# Interface edits in a minibinder against a UspA domain-containing protein

The starting design was a 63-residue minibinder modelled with two helices lying against its target, a UspA domain-containing protein from Coriobacteriaceae. All structures and binding effects described here were computed and would need experiments to confirm them.

Target sequence: MLFKNVLVPYDESEHAAAALHLTIDLVGDDPEATIRVVTVVSNDIMPPSALSAAVAFDTSPVSYENYEALLSHIAERSDRELHDDVAGLLGKDMQVIHAKLVIETRLAGSPVEGITNYAMDHRCDLIVMGRRGLGALRGMLGSVSYGVLRSADIPVLTVK

Starting binder sequence: MSDKEEELELGKKFLISLIENNKKISLEEAEEIAKSFLKLIGMPDFSSFLEEVREIKKKINSQ

Predicted starting complex, target first:
């Protein structure tokens, strides 16, 4: 198969579901392929007005440990919710997919950053994503898909 | 304890520690950080948490 390591960004939209189904059609029968269903959760809690103060107070070991514990809990909850969503979406098809299915959360400053850095870190060879996500007007290219198309160094397949 | 209650407890510990170790943070900045945290855990309208953070900051400012 041409593609072996495919990233599917997921945001619960019907376009993201269509992207996942298309990816399964493309590589789902290949046991050497990996399909990565990833939700990006933004972890940017520092408003721009506090950025200089954030540099000043990012040194406390106790503050850092508490923040890491918070983020770890959010990621674990997001992983459980994402697994349930994908299982509900695929139903019986999960049992017949031969490709490796990876379902996980990525914490990042923005969806575009999370998607593009995940693809690089895991050496993905294709991104398959919805042309638009939740809230985008019909017929318009979503801001996340536009940003990914501009930034990614690998092929991007957008699904209508 | 629900996921939301646990995340509130963890976030409260983080914010108290942050404010105690960084007294230069303004009251307005502490409130903005608390609002961003509430959005992150899906509770953007949980105003009693914001009041608690404001009171903690005021106490620290009076020390």
């Amino acid at each position: 198969m041409l593609f072996k390591n495919v990233l599917v960004p997921y945001d619960e939209s019907e376009h993201a579901a269509a992207a996942l189904h298309l990816t399964i059609d493309l590589v789902g029968d290949d046991p050497e392929a990996t399909i990565r269903v990833v939700t990006v959760v933004s972890n940017d809690i520092m408003p721009p007005s506090a950025l200089s103060a954030a540099v000043a107070f990012d040194t406390s070991p106790v503050s850092y440990e508490n923040y890491e514990a918070l983020l770890s809990h959010i990621a674990e909850r997001s992983d459980r919710e994402l697994h349930d969503d994908v299982a509900g979406l695929l139903g019986k098809d999960m049992q017949v997919i031969h490709a490796k299915l990876v379902i996980e959360t990525r914490l990042a400053g923005s969806p575009v950053e999370g998607i593009t850095n995940y693809a690089m870190d895991h050496r993905c060879d294709l991104i398959v994503m919805g042309r638009r996500g939740l809230g985008a007007l019909r017929g318009m290219l979503g801001s996340v898909s536009y940003g990914v198309l501009r930034s990614a160094d690998i092929p991007v397949l957008t699904v209508k | 304890m629900s996921d939301k209650e646990e995340e509130l407890e963890l976030g409260k510990k983080f914010l108290i520690s942050l404010i105690e170790n960084n007294k230069k943070i303004s009251l307005e900045e502490a409130e903005e950080i608390a609002k961003s945290f509430l959005k992150l855990i899906g509770m953007p309208d949980f105003s009693s948490f914001l009041e608690e953070v404001r009171e903690i900051k005021k106490k620290i400012n009076s020390q």

Binder helix 1 ran along the target helix bearing S63, N66, L70, H73 and R77. Its acidic N-terminal end faced target H73, R77 and R80, while L10 and F14 made nonpolar contacts farther along. Binder helix 2 covered the target loop around I45, M46 and P47 and reached across to L70 and I74. Each round edited the best design so far, called the parent, and was compared with it.

## The surface around target L70

Round 1 made the edit L10→T in helix 1, where the leucine had rested against target A69, L70 and H73. Predicted affinity decreased, and the variant could not be placed reliably on the target. Threonine is shorter, more polar and less suited to a helix, so it probably covered this patch poorly.

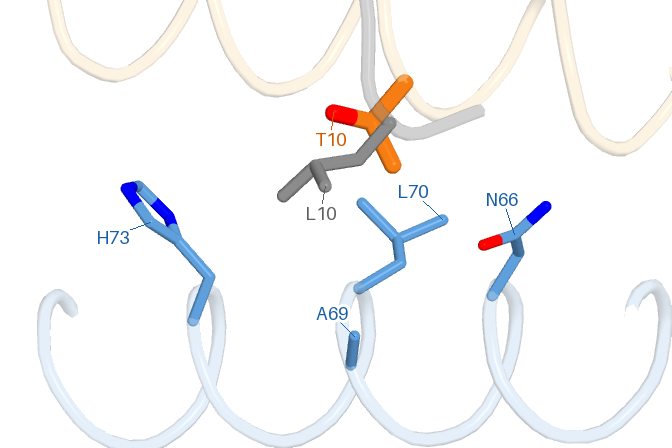
L10→T beside target N66, A69, L70 and H73, with the old side chain gray, the new one orange and target residues blue. Dashes in these pictures mark polar contacts in a single prediction; the text counts only contacts that most of the models share.

In round 2, F37→E replaced a helix 2 phenylalanine that had touched target L70. Computed binding went down, with no dependable bound arrangement. A carboxylate in these nonpolar surroundings would likely have shed water without finding a compensating partner.

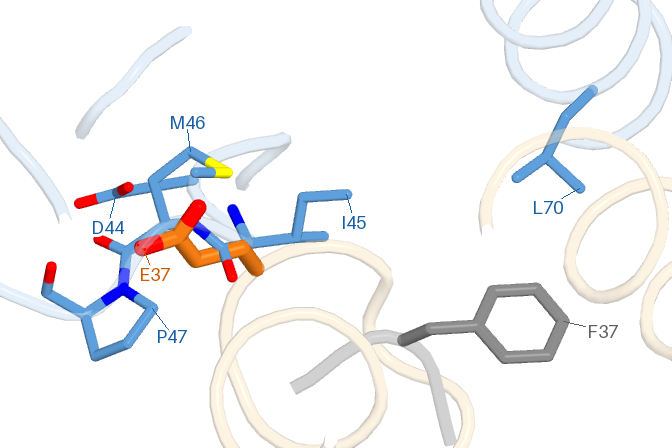
F37→E, laid onto the parent's pose, near target I45, M46, P47 and L70.

Round 3 combined E7→Y + E29→L. Binder E7 had contacted target L70 and I74, hydrogen-bonded to H73 and formed a salt bridge with R77, while E29 had touched target A50. The variant was a poorer predicted binder, and its placement was uncertain. Tyrosine could not have kept the salt bridge, a plausible cost, although the two edits were not separated.

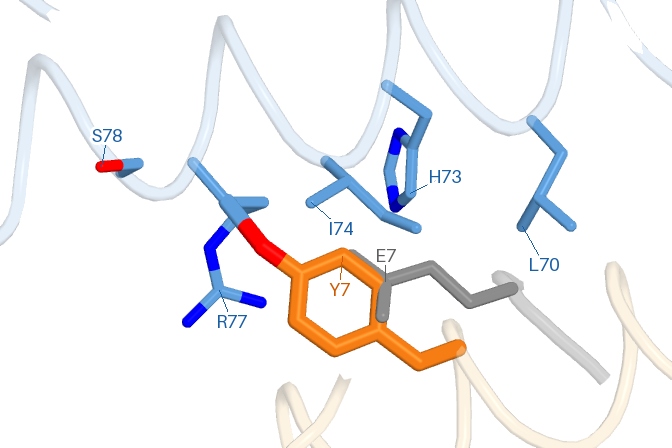
E7→Y among target L70, H73, I74 and R77.

## The I45 loop and the target segment from S60 to R77

Round 4 introduced S36→N at a helix 2 serine lying against target I45. Predicted affinity increased, and N36 was carried forward. The asparagine retained that contact and added a hydrogen bond to the I45 backbone. Its longer amide side chain apparently reached a polar group that serine had left unused, a useful way to hold a loop whose side chains are nonpolar.

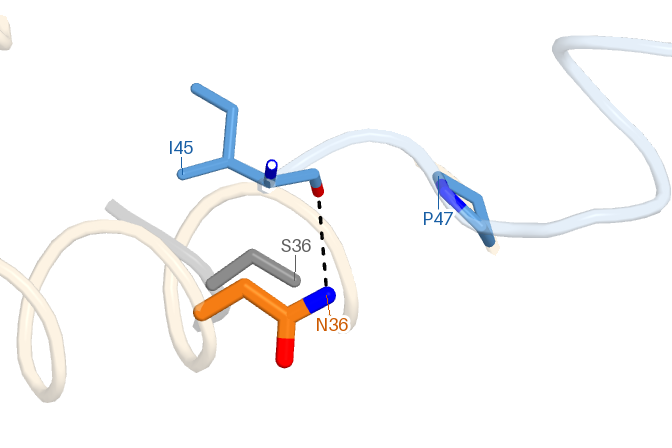
S36→N next to target I45 and P47.

The edit in round 5 was N21→E, at the end of helix 1, where the parent's asparagine only grazed target S60. Computed binding went up sharply, and this variant became the parent. E21 lay against target S60 and V62 and hydrogen-bonded to the backbone of V62 and S63, as well as to the S63 side chain. Binder F14 also gained contact with S63. Backbone NH groups at the start of a helix are good partners for a carboxylate, and glutamate probably had the length to reach them.

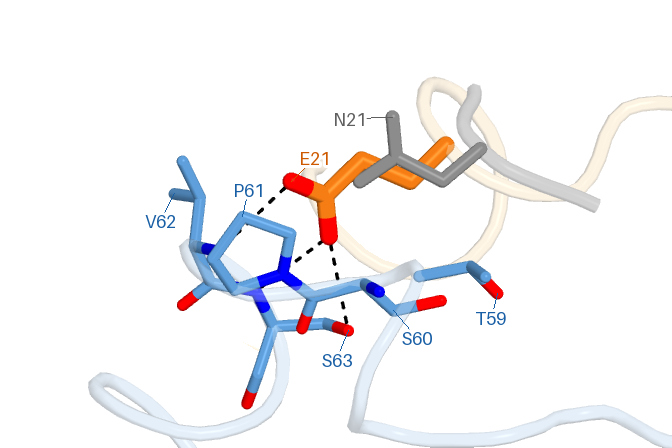
N21→E beside target T59, S60, P61, V62 and S63.

Round 6 paired E7→D + E21→N, altering the glutamate that bound target H73 and R77 and the one that bound V62 and S63. Predicted affinity was much lower, and no trustworthy pose emerged. Returning to N21 presumably gave up the previous gain, while the shorter D7 may have weakened the other end of helix 1.

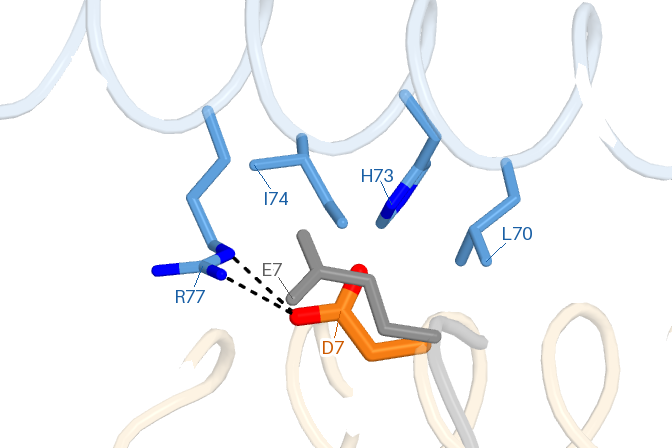
E7→D with target L70, H73, I74 and R77.

In round 7, K13→L replaced a helix 1 lysine that had touched target N66 and hydrogen-bonded to it through the backbone. Predicted affinity was essentially unchanged, and the parent was retained. L13 lost the packing contact but kept the hydrogen bond, which did not depend on a lysine side chain.

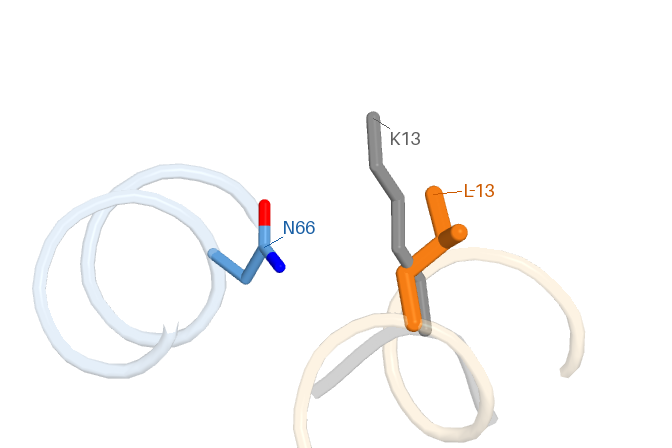
K13→L opposite target N66.

Round 8 shortened both glutamates with E7→D + E21→D. The first had engaged target H73, I74 and R77, and the second S60, V62 and S63. This variant was expected to be a weaker binder. D7 kept the hydrogen bond and salt bridge but lost its packing, and D21 contacted only S60. Since both charges were preserved, reach seemed to matter, though this round could not show at which position.

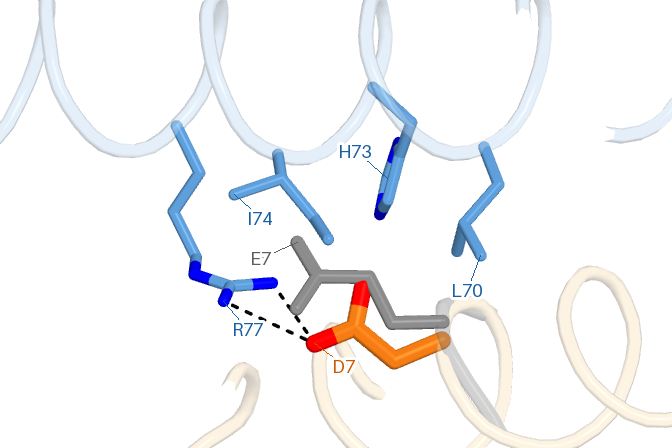
E7→D facing target L70, H73, I74 and R77.

Round 9 tested K13→Q + I33→Y. Binder K13 had contacted target N66, and I33, in helix 2, had sat against M46 and P47. Computed binding stayed about level, so neither edit was kept. Q13 hydrogen-bonded to N66, and Y33 extended its contacts to I45. Binder F14 meanwhile lost I45 and gained M46, suggesting that the larger ring redistributed the packing more than it added to it.

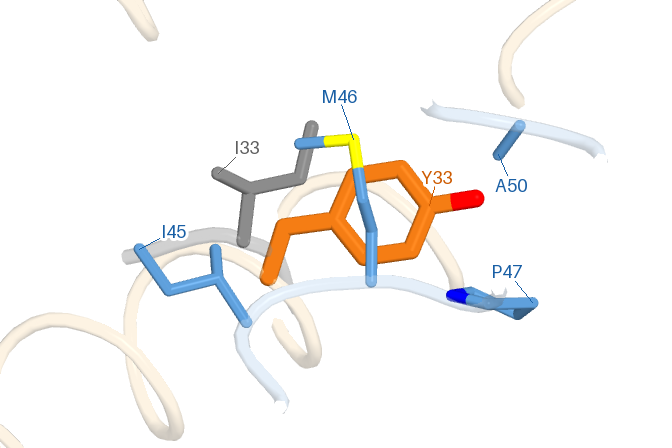
I33→Y against target I45, M46, P47 and A50.

## The face of binder helix 2

Round 10 brought together F37→L + L40→M. The phenylalanine had touched target L70, and the leucine I45 and I74. Predicted affinity was higher, and both edits passed into the new parent. L37 now rested on I45, while M40 spread across target S42, N43, I45, L70, L71 and I74. Flexible, unbranched methionine appeared to fit between the target's loop and helix, perhaps using room freed by the smaller residue at 37. Neither edit was tried alone, so the credit belonged to the pair. Farther away, binder E21 lost its contacts with V62.

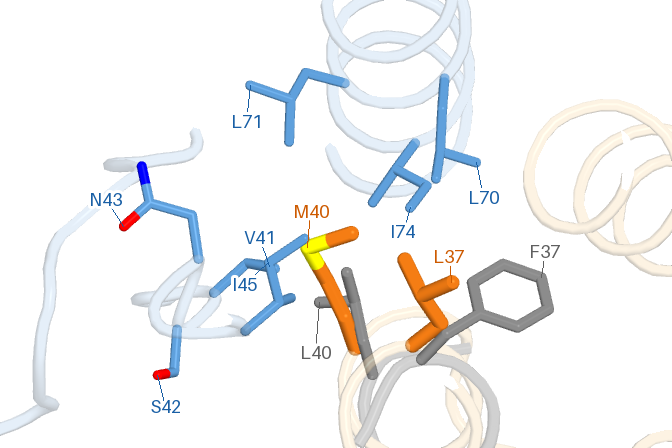
F37→L + L40→M among target S42, N43, I45, L70, L71 and I74.

In round 11, E29→T changed a residue that touched target A50 and hydrogen-bonded to the backbone of L51 and S52. There was no appreciable change in predicted affinity, and E29 stayed. T29 hydrogen-bonded to S49 and lay against S49 and A50, so one set of polar contacts seemed to substitute for another.

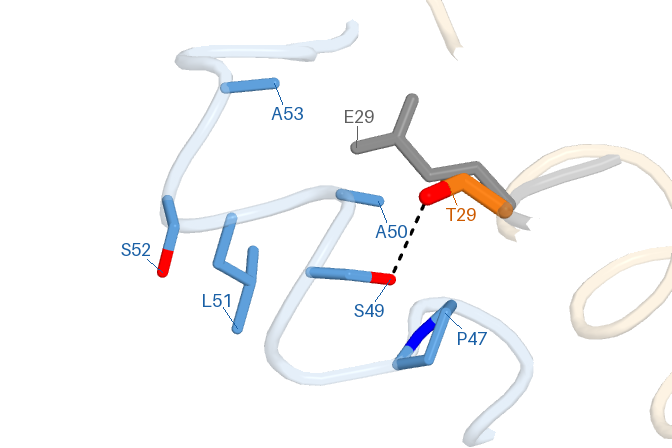
E29→T near target S49, A50, L51 and S52.

Round 12 applied E7→D + M40→L. Binder E7 had contacted target L70, H73, I74 and R77, and M40 had spanned the space from S42 and I45 to L71 and I74. Computed binding went down. D7 retained only its polar bonds to H73 and R77, and L40 touched only I74. Both sites lost packing, and either could have contributed to the decline.

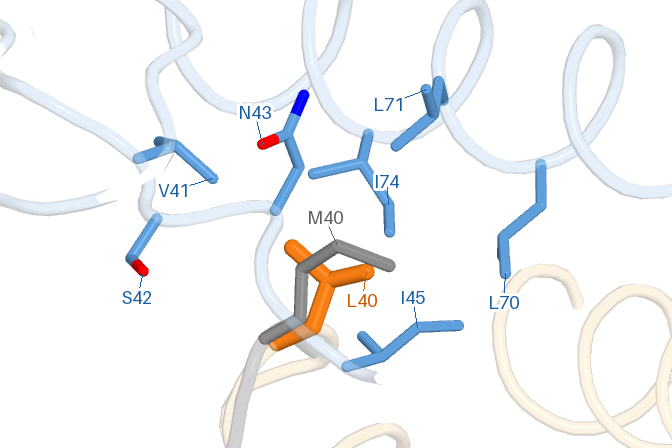
M40→L with target S42, N43, I45, L70, L71 and I74.

Round 13 joined D3→F + M40→V. Binder D3 had touched target H73 and R77 and formed a salt bridge with R80, while M40 linked the I45 loop to the L70 helix. The result was a poorer predicted binder. F3 lay against H73, R77 and R80 without the salt bridge, and V40 reached only S42 and I45. Valine was probably too short to link loop and helix, although its effect could not be separated from that of F3.

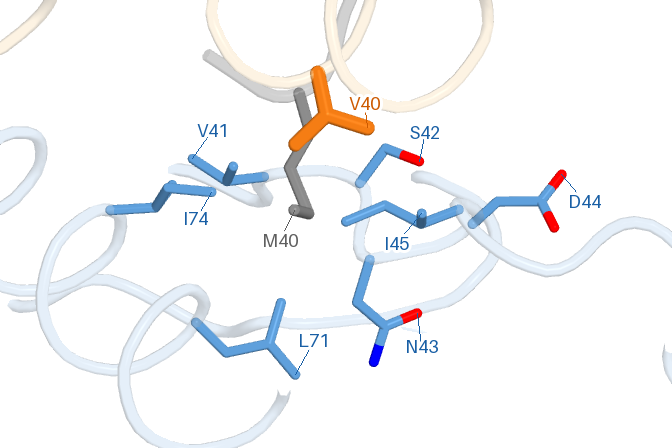
M40→V near target S42, N43, I45, L71 and I74.

Round 14 made the single edit L37→E, at the leucine resting on target I45. Predicted affinity decreased steeply. E37 made only glancing contact with I45 and M46, and binder F14 and E7 lost their contacts with I45 and L70, respectively. Together with round 2, this suggested that a charge at position 37 disrupted the nonpolar center of the interface.

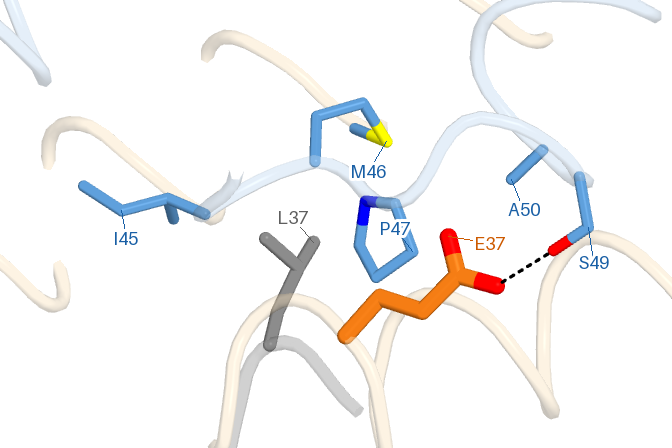
L37→E, with the parent laid onto the variant's pose, near target I45, M46 and P47.

## The start of binder helix 1 and target H73, R77 and R80

In round 15, D3→A removed the carboxylate of a residue that had paired with target R80 and touched H73 and R77. Predicted affinity held roughly steady, and the edit was not adopted. A3 touched only R77. The R80 salt bridge thus appeared dispensable, as ion pairs at the water-exposed edge of an interface often are.

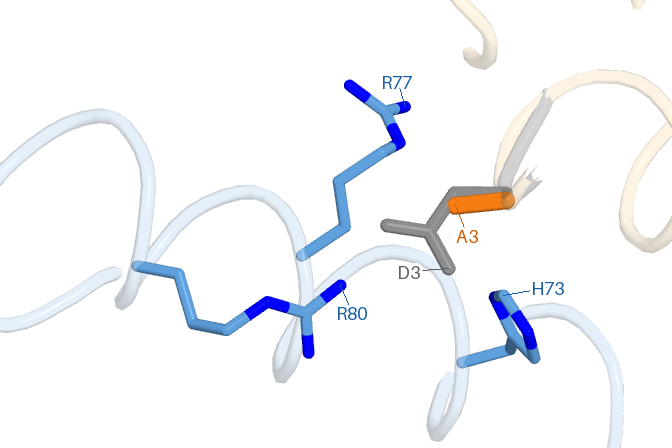
D3→A beside target H73, R77 and R80.

Round 16 examined E7→N. The glutamate had packed against target L70, H73, I74 and R77, with a hydrogen bond to H73 and a salt bridge to R77. The variant was expected to be a far weaker binder. N7 kept only the hydrogen bond to H73. Being both shorter and neutral, asparagine gave up packing and charge pairing together, which likely explained the size of the loss.

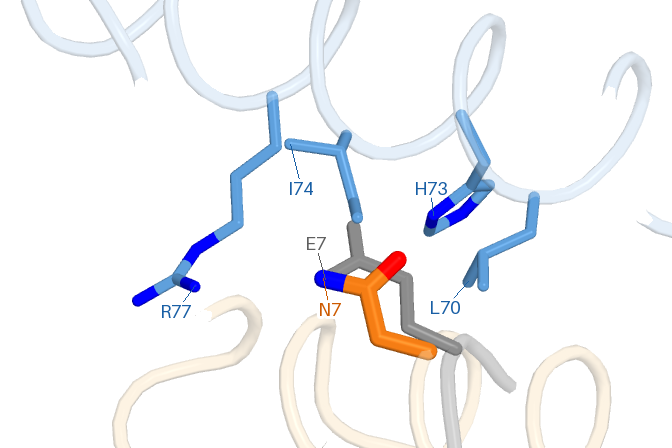
E7→N among target L70, H73, I74 and R77.

Round 17 returned to the aspartate contacting target H73, R77 and R80, with D3→N. Computed binding went down. N3 merely brushed R77, binder S2 picked up contacts with H73 and R80, and E7 lost its hydrogen bond to H73. Loss of charge was an insufficient explanation, because alanine had been tolerated. A shift of the helix end may have contributed, but the contacts did not settle the cause.

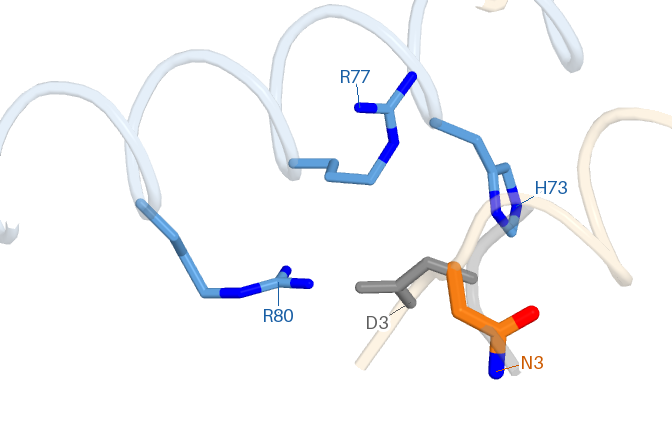
D3→N next to target H73, R77 and R80.

Round 18 tested E7→D alone, shortening the side chain that lay across target L70, H73, I74 and R77. Predicted affinity was lower. D7 preserved the H73 hydrogen bond and R77 salt bridge but packed only against I74. Glutamate's extra methylene therefore seemed to supply useful contact, and the milder loss than with asparagine suggested that charge counted too. This edit could also have accounted for part or all of the declines in rounds 8 and 12.

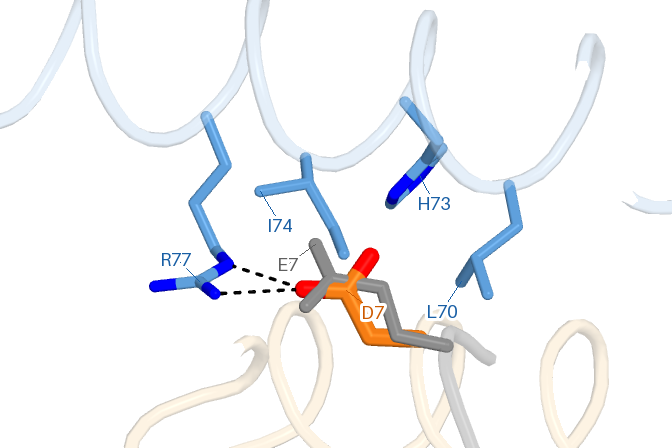
E7→D against target L70, H73, I74 and R77.

Round 19 made the edit E6→D, at a glutamate that touched and hydrogen-bonded to target H73. Computed binding was about the same, and the parent stood. D6 still touched H73 but lost the hydrogen bond, which probably contributed little while binder E7 engaged the same histidine.

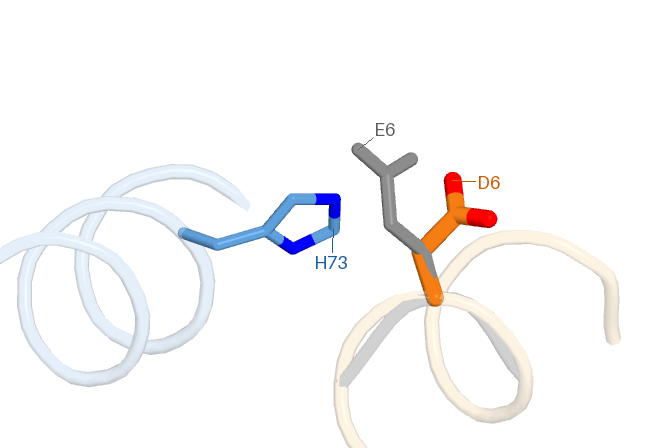
E6→D beside target H73.

## The assembled interface

The best design was the variant from round 10, carrying N21→E + S36→N + F37→L + L40→M. Its predicted affinity was far higher than that of the starting design, and its interface was modelled with confidence.

Final binder sequence: MSDKEEELELGKKFLISLIEENKKISLEEAEEIAKNLLKMIGMPDFSSFLEEVREIKKKINSQ

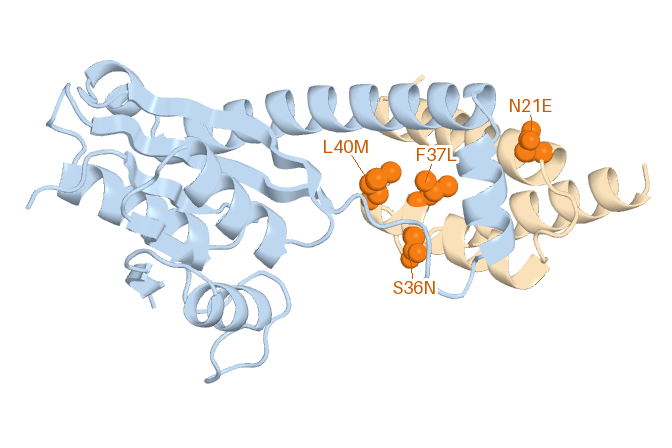
The final complex, with the target pale blue, the binder pale orange and the side chains that differ from the start shown as orange spheres.

## What the target wants from a binder

The predictions favored a nonpolar center flanked by polar side chains long enough to reach their partners. In the center, they favored leucine over threonine at binder position 10, against target A69, L70 and H73. They also favored L37 and M40 as a pair, with the methionine spanning the gap between target I45 and the helix bearing L70, L71 and I74. Asparagine at 36 added a hydrogen bond to the I45 backbone.

On helix 1, glutamate was preferred at both 7 and 21. E7 combined packing with polar bonds to target H73 and R77. E21 gave the largest predicted gain, though its partners varied between models, and in the final design it touched target A56 and S60 and hydrogen-bonded to T59.

The predictions argued against an acidic residue at 37 and a shorter or neutral one at 7. Shortening 21 or 40 also fared poorly, but only in combination with other edits. Positions 6, 13, 29 and 33 tolerated the edits that left their neighbors at 7 and 21 intact, without predicted benefit, and position 3 accepted alanine but not asparagine.